# Mutations in a nanobody designed against Clostridium glycerol dehydratase

The site on glycerol dehydratase from Clostridium posed a mixed chemical problem: nonpolar side chains lay among lysines, glutamates and loop backbone. A binder had to cover the nonpolar surface without leaving buried polar groups unpaired. All structures and binding effects described here were computed, not measured.

Target sequence: MIKDYNHPSIFVYCSLGINEVDIEEILWGIEEEGIPFILKNKDLNDAKELANLAANDSKLSVGIGVNSKGDVSLTINKLKEEEPLFFINLEEGNTCLRSLGANGARLVKGMPLKNI

Starting nanobody: QGQLVESGGGLVQPGGSLRLSCADAGSGFRNSIIAWYRQAPGKERELVARIVGEVNTYYADFVKGRFTISRDNAKSTLYLQMNSLKPEDTAMYYCARIEFRGGIISEYWGQGTRVTVSA

Co-folded model of the target and the binder:
């Protein structure tokens, strides 16, 4: 479901060629915690750069980046691009991906973070 | 606002070990992003290690497995175990906490503890 762009949202920026299906567990992790997200593809392939740009663009100051190698970065606006909060790969499994997405939302809500 | 107090610094020979402590009197210690930074004379402050949540850690490349960050939530204390110390590890070490809630980011810093590694 496409989220309403007028609501403050977590931004998820993906490289070209990453489909929503590839990252659906991350998105479900955000959604189950009740925080909206905006998903966009960008012509960039560095997950940390994508996450940093997403966090800067997000009114909630949380960004997730996914590159074509399946690298996933989660950060907040304030941290250096090269120093994300979480850095995993899509191959690490659905539980890890779900928890990463949930942790993005939990940062916004100030809730205890799940272990990854 | 909490107050961060570092301790455990000192003079140590190359190859030696130190354990730094950071007492955090602030509320929300368990929900914070907590890190060690260092600053050598004439250099910019740099991240050494960070812990997010209970087990999610990040280490700067120069650490190369020599340092371990940990936390004791009951004592509201962050630790940095430093092994195999080298002269280039000589610096002032700072504890830092980032509170993030609803898009608002606040930074809190300690006064630092000095580590000197020399023969």
């Amino acid at each position: 479901m496409i989220k309403d762009y007028n609501h403050p949202s977590i931004f998820v920026y993906c490289s070209l060629g990453i489909n929503e299906v590839d990252i659906e567990e991350i998105l479900w992790g955000i959604e189950e915690e009740g925080i909206p997200f905006i998903l966009k593809n960008k012509d960039l392939n560095d997950a940390k750069e994508l996450a940093n740009l997403a966090a800067n663009d997000s009114k909630l100051s949380v960004g997730i980046g996914v590159n074509s190698k399946g690298d996933v970065s989660l950060t907040i606006n304030k941290l250096k691009e090269e120093e994300p909060l979480f850095f995993i790969n899509l191959e690490e499994g659905n539980t890890c991906l779900r928890s990463l997405g949930a942790n993005g939302a939990r940062l916004v809500k100030g809730m205890p973070l799940k272990n990854i | 606002q909490g107050q961060l107090v570092e301790s455990g610094g000192g003079l140590v020979q190359p190859g030696g070990s130190l354990r730094l402590s950071c007492a955090d009197a602030g509320s929300g210690f368990r929900n914070s992003i907590i890190a060690w930074y260092r600053q050598a004379p004439g250099k910019e402050r740099e991240l050494v290690a960070r812990i997010v949540g209970e087990v999610n850690t990040y280490y700067a490349d120069f650490v190369k497995g020599r340092f371990t960050i940990s936390r004791d939530n009951a004592k509201s204390t962050l630790y940095l175990q430093m092994n195999s110390l080298k002269p280039e590890d000589t610096a002032m070490y700072y504890c830092a906490r980032i509170e993030f809630r609803g898009g608002i980011i606040s930074e809190y810093w300690g006064q630092g503890t000095r580590v000197t590694v020399s023969a």

Numbering is sequential along each chain and follows no antibody scheme. Each round mutated the current lead, initially the starting nanobody, and mutations were carried forward only where stated.

Round 1. Predicted engagement of the target by the V52R+G103T variant waned sharply. In CDR2, V52 had rested against target L85 and F86, while G103 in CDR3 had grazed target L60 and S61. The variant could not be placed reliably, possibly because arginine brought a charge onto nonpolar surface.

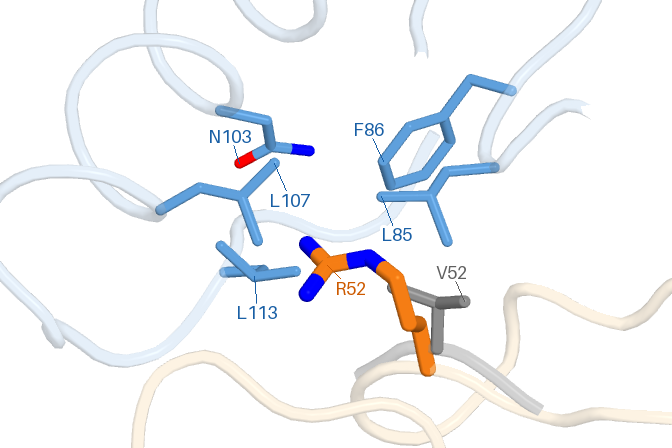
V52R is overlaid on the earlier pose, with the old side chain gray, the new one orange and target residues, including L85 and F86, blue. Throughout, dashed lines are the polar contacts of just the one model drawn; the text counts only contacts that most of the models share.

Round 2. Under N56L+G103D, modelled affinity moved downward. In CDR2, L56 still touched target F86 but could not make the asparagine's hydrogen bond to the target I116 backbone. D103 reached target L60, a nonpolar and probably poor partner for a carboxylate.

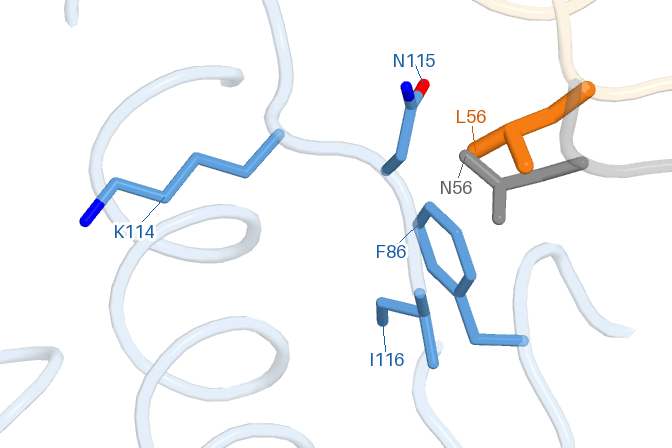
N56L is shown with target F86, N115 and I116.

Round 3. The effect of N31T+S32A+I34L+V55S was to keep predicted affinity about the same. In CDR1, position 31 remained marginal to target P112, and positions 32 and 34 made no steady contact. S55 in CDR2 loosened its contact with target N115, at no evident net cost.

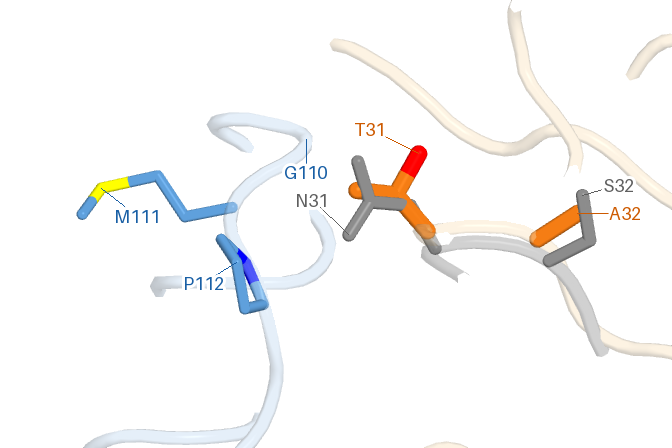
N31T and S32A are shown with target G110, M111 and P112.

Round 4. With N31V+R101D in place, computed binding stayed roughly level. V31 settled against target G110 and M111, which asparagine had only brushed, while D101 in CDR3 gave up faint contacts with target L107, V108 and K109. The two effects may have been small or offsetting.

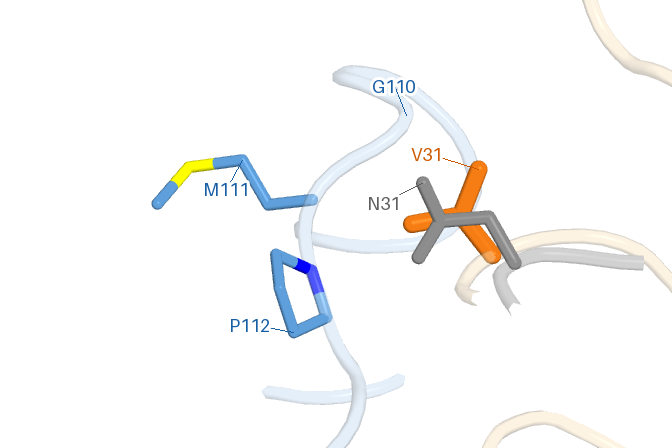
N31V is shown beside target G110, M111 and P112.

Round 5. According to the prediction, N56W+Y58R made the binder worse at holding the target. W56 kept contact with target F86 and hydrogen-bonded to the backbone of target L85 instead of I116. Y58 had touched target E83 and bonded to the E82 backbone, whereas R58 lay near target K48, suggesting charge repulsion.

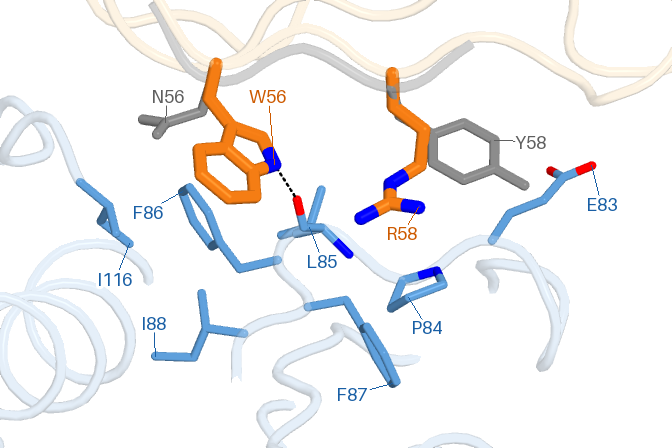
N56W and Y58R are shown with target E83, L85, F86 and I116.

Round 6. Predicted engagement by the N56F+F100W variant weakened greatly. In CDR3, F100 had fitted against target S61, V62, I76 and L107, a largely nonpolar patch. No dependable binding geometry emerged, so crowding at binder position 100 could not be distinguished from loss of the N56 hydrogen bond.

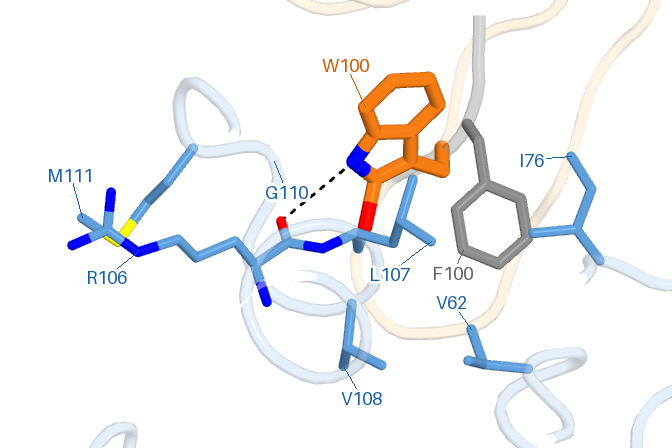
F100W is shown with target V62, I76, L107 and V108.

Round 7. Under I33W+R50M+I105L+E107Q, computed affinity dropped steeply, and the binder's placement became uncertain. Binder I33 had contacted target L85, I105 had met target N77 and K78, and E107 had grazed that lysine. R50 had formed a salt bridge with target E83 and hydrogen bonds to the E83 and P84 backbone. Methionine could supply neither, one plausible cause among several.

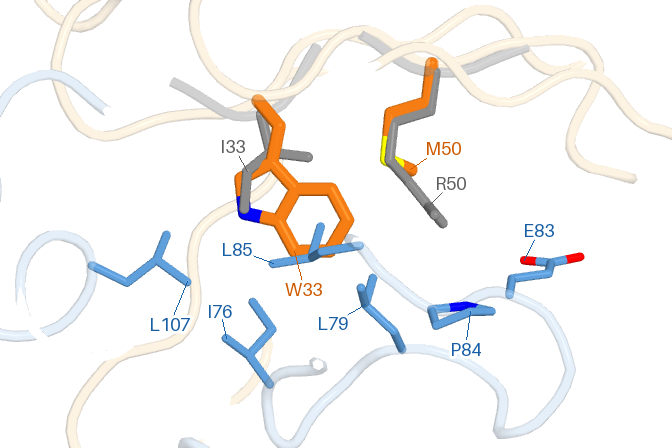
I33W and R50M are overlaid on the earlier pose near target E83, P84 and L85.

Round 8. The V52L+F100Y pair lowered predicted affinity. L52 added target L113 to its contacts with L85 and F86, and Y100 stayed on the nonpolar patch while bonding to the target L60 backbone. These apparent gains did not explain the decline.

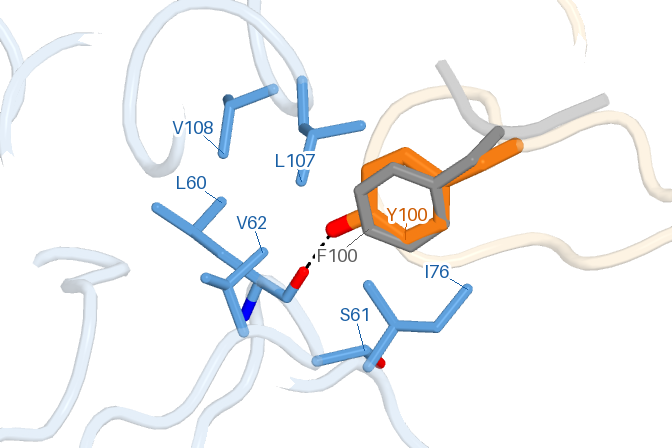
F100Y is shown with target L60, V62, I76 and L107.

Round 9. With N31T+I105W in place, modelled binding rose, and the variant became the current lead. I105 had reached only target N77 and K78, but W105 covered target S61, V62, I76, K78 and L107 and hydrogen-bonded to the L60 backbone. Its indole, a broad ring with an NH donor, plausibly suited a nonpolar patch edged by backbone. Binder F100 shifted to target L60 and V108, T31 lay against target G110, M111 and P112, and N56 lost its hydrogen bond. Neither mutation was tested alone.

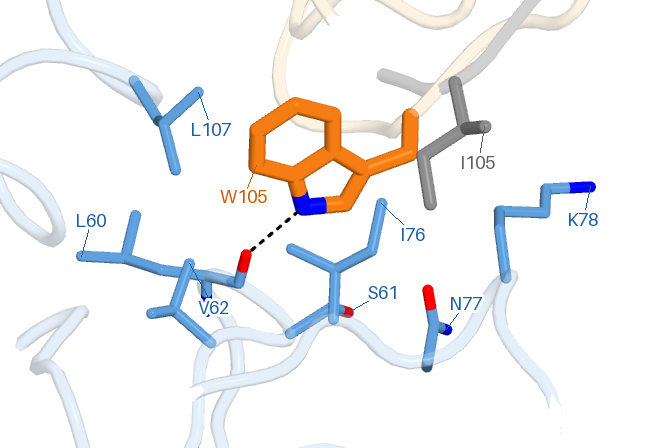
I105W is shown with target L60, V62, I76, K78 and L107.

Round 10. According to the prediction, T31N+I34L+V52I+E99D left the binder far worse at holding the target. N31 withdrew from the target G110–P112 loop, and W105 lost its hydrogen bond. These losses may have outweighed the contact I52 gained with target L85. Binder positions 34 and 99 stayed off the interface.

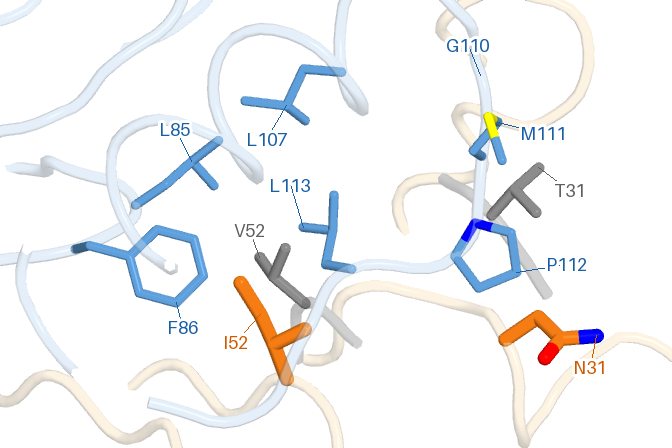
V52I and T31N are shown with target L85, F86, M111 and P112.

Round 11. Computed engagement by the F100S+W105S variant waned. S105 retained only target K78, and S100 traded target L60 and V108 for L107. New hydrogen bonds from CDR3 to target S61, L107 and V108 apparently could not replace the surface buried by two aromatic rings.

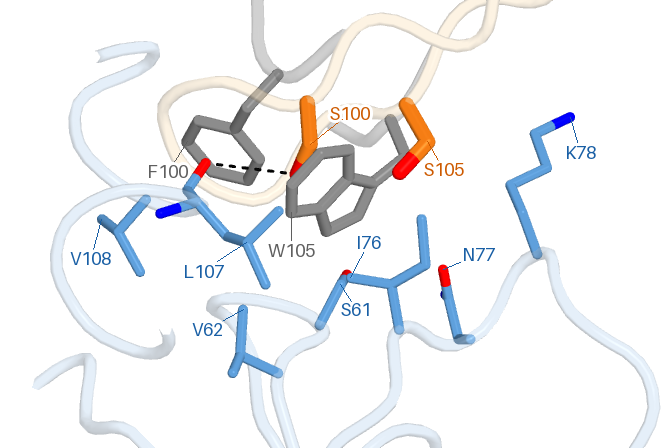
W105S and F100S are shown with target V62, I76, K78 and L107.

Round 12. Under R30E+I98Y+E99D+S106N, predicted affinity moved upward, and all four mutations entered the current lead. In CDR3, I98 had only skimmed the target, whereas Y98 lay against target K78 and L79, whose aliphatic portions could accommodate a ring. The other three made no steady contact, so the tyrosine was a likely but unproven contributor.

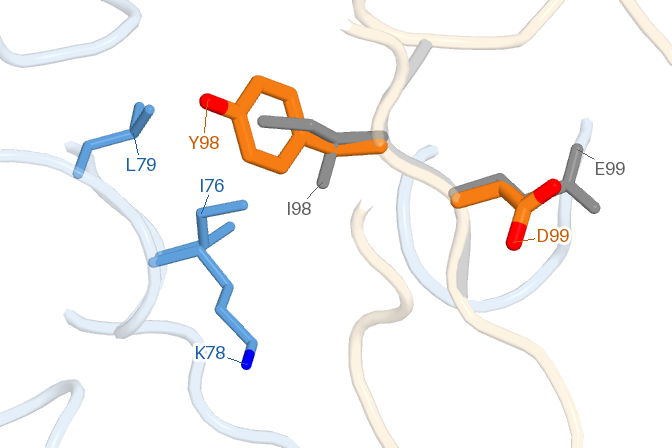
I98Y and E99D are shown with target I76, K78 and L79.

Round 13. The effect of T31E+I33L+F100M+G103L was a large fall in modelled affinity. The first three positions kept their neighbours, although E31 lacked threonine's hydrogen bond to the target G110 backbone. L103 reached target P8 and L60, but Y98 lost target L79, and W105 lost target V62 and its hydrogen bond, suggesting a displaced CDR3.

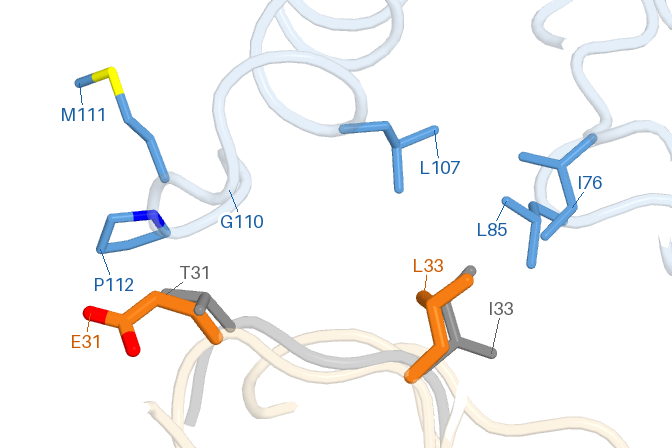
T31E and I33L are shown with target L85, L107, G110 and P112.

Round 14. With I33E+W105Q in place, predicted binding fell steeply, and no reliable complex was obtained. I33 had contacted target L85 and L107, and W105 had covered the adjoining patch. A charge and a polar amide probably matched these nonpolar surfaces poorly.

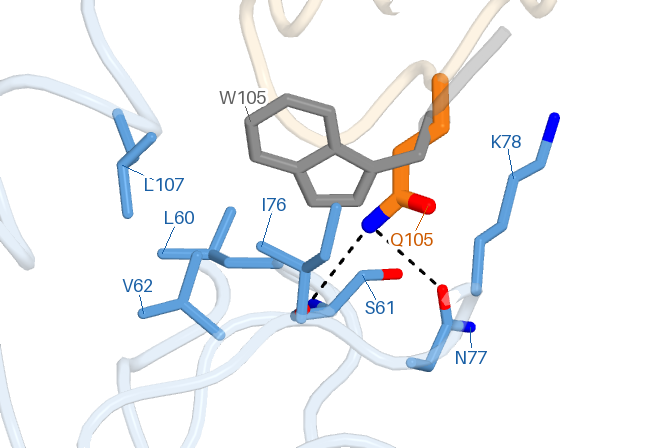
W105Q is shown with target V62, I76 and L107.

Round 15. According to the prediction, T31N+W105P greatly weakened the binder's hold. N31 kept only target P112, and P105, lacking any NH donor, touched only target S61 and K78. Binder F100 returned to target V62, I76 and L107, evidently without compensating.

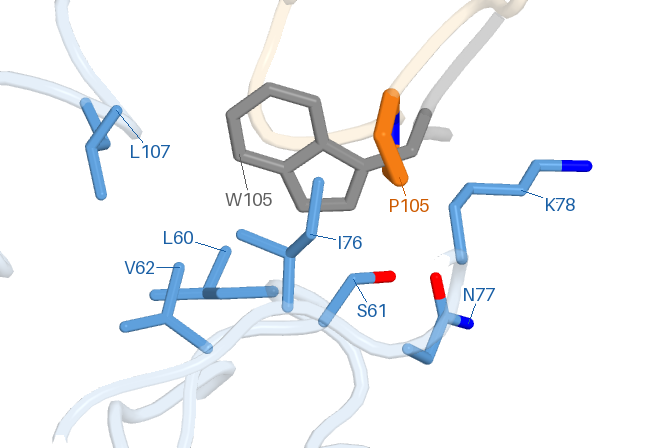
W105P is shown with target S61, V62, I76 and K78.

Round 16. Modelled engagement by the R50Q+W105M variant declined sharply. R50 had bonded to the backbone of target E83 and P84, and W105 to that of target L60. The variant had no trustworthy placement, perhaps because both anchors were disturbed together.

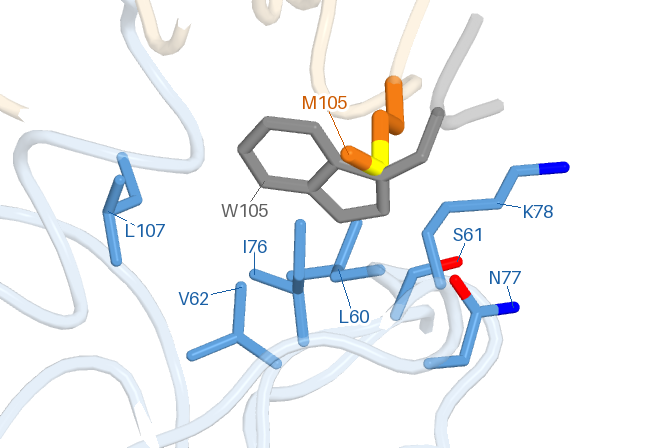
W105M is shown with target L60, V62, I76 and L107.

Round 17. Under Y98L+G103S, computed affinity moved downward. L98 kept target K78 but lost L79, while S103, like glycine, hardly reached target K59. Binder W105 lost its hydrogen bond and its contacts with target S61 and V62, suggesting that its fit depended on other CDR3 residues.

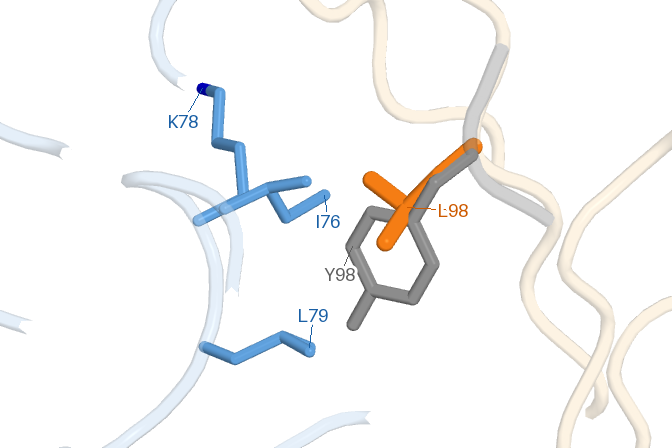
Y98L is shown with target I76, K78 and L79.

Round 18. The S32A+I34L pair raised predicted affinity and joined the current lead. Neither position touched the target steadily before or after, although binder V52 gained contact with target L113. Any benefit was probably indirect and dependent on context, since both mutations had been part of the neutral variant in round 3.

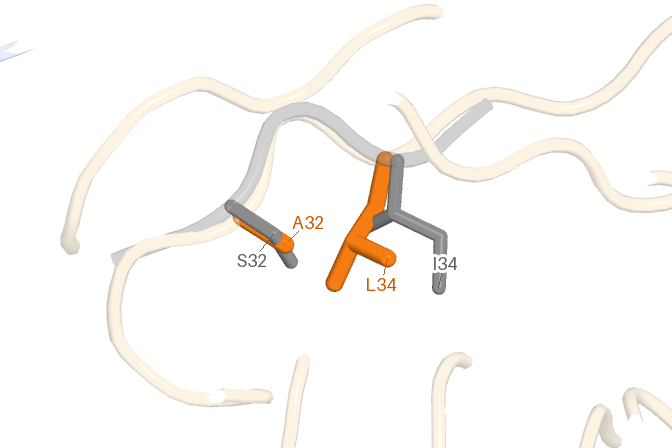
S32A and I34L are shown with no target residue close enough to draw.

Round 19. With T31V+I33W+G53L+W105Y in place, modelled binding fell greatly, and the new contacts could not be assigned. T31 had lined the target G110–P112 loop, I33 had met target L85 and L107, and G53 had grazed target L113. Added bulk at binder positions 33 and 53 may have caused crowding, and tyrosine may not have reproduced the tryptophan's fit.

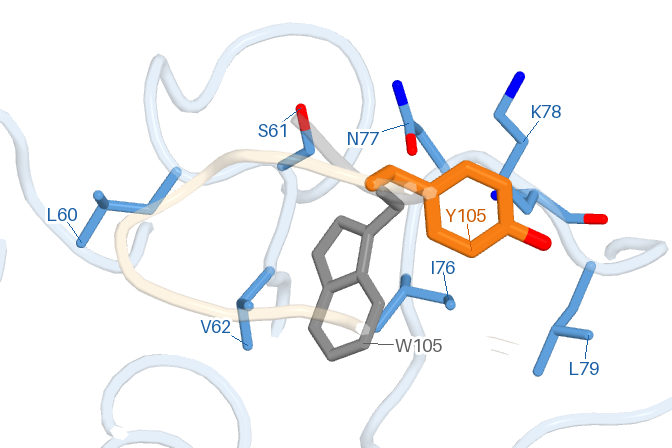
W105Y is overlaid on the earlier pose near target L60, V62, I76 and K78.

The best design came from round 18 and carried R30E+N31T+S32A+I34L+I98Y+E99D+I105W+S106N. It was predicted to bind far better than the starting nanobody, with a confidently modelled interface.

Final sequence: QGQLVESGGGLVQPGGSLRLSCADAGSGFETAILAWYRQAPGKERELVARIVGEVNTYYADFVKGRFTISRDNAKSTLYLQMNSLKPEDTAMYYCARYDFRGGIWNEYWGQGTRVTVSA

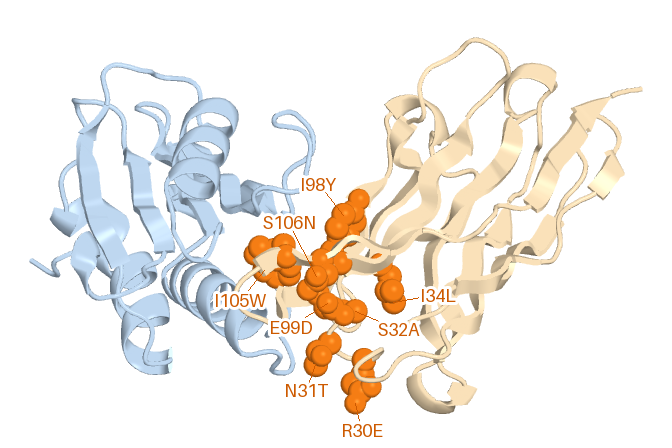
The final complex is shown with the target pale blue, the binder pale orange and side chains that differ from the start as orange spheres.

The predictions favored three aromatic residues in CDR3. W105 covered target V62, I76 and L107 while bonding to the L60 backbone, F100 met target L60 and V108, and Y98 lay on target K78 and L79. Compact side chains were favored nearby: T31 on the target G110–P112 loop, I33 on target L85 and L107, and V52 on target F86 and L113. Target backbone called for hydrogen-bond donors, with binder R50 serving target E83 and P84, and binder N56 again reaching target I116 in the final model. Binder L47 and Y58 also flanked target E83.

The predictions disfavored variants that placed charge on nonpolar surface, brought arginine near target K48, enlarged binder positions 33, 52 or 103, or replaced binder R50, N56, F100 or W105. Because mutations always came in combination, these preferences remained inferences. Overall, the models favored closely fitted nonpolar cover, with hydrogen bonds to the target backbone at its edges.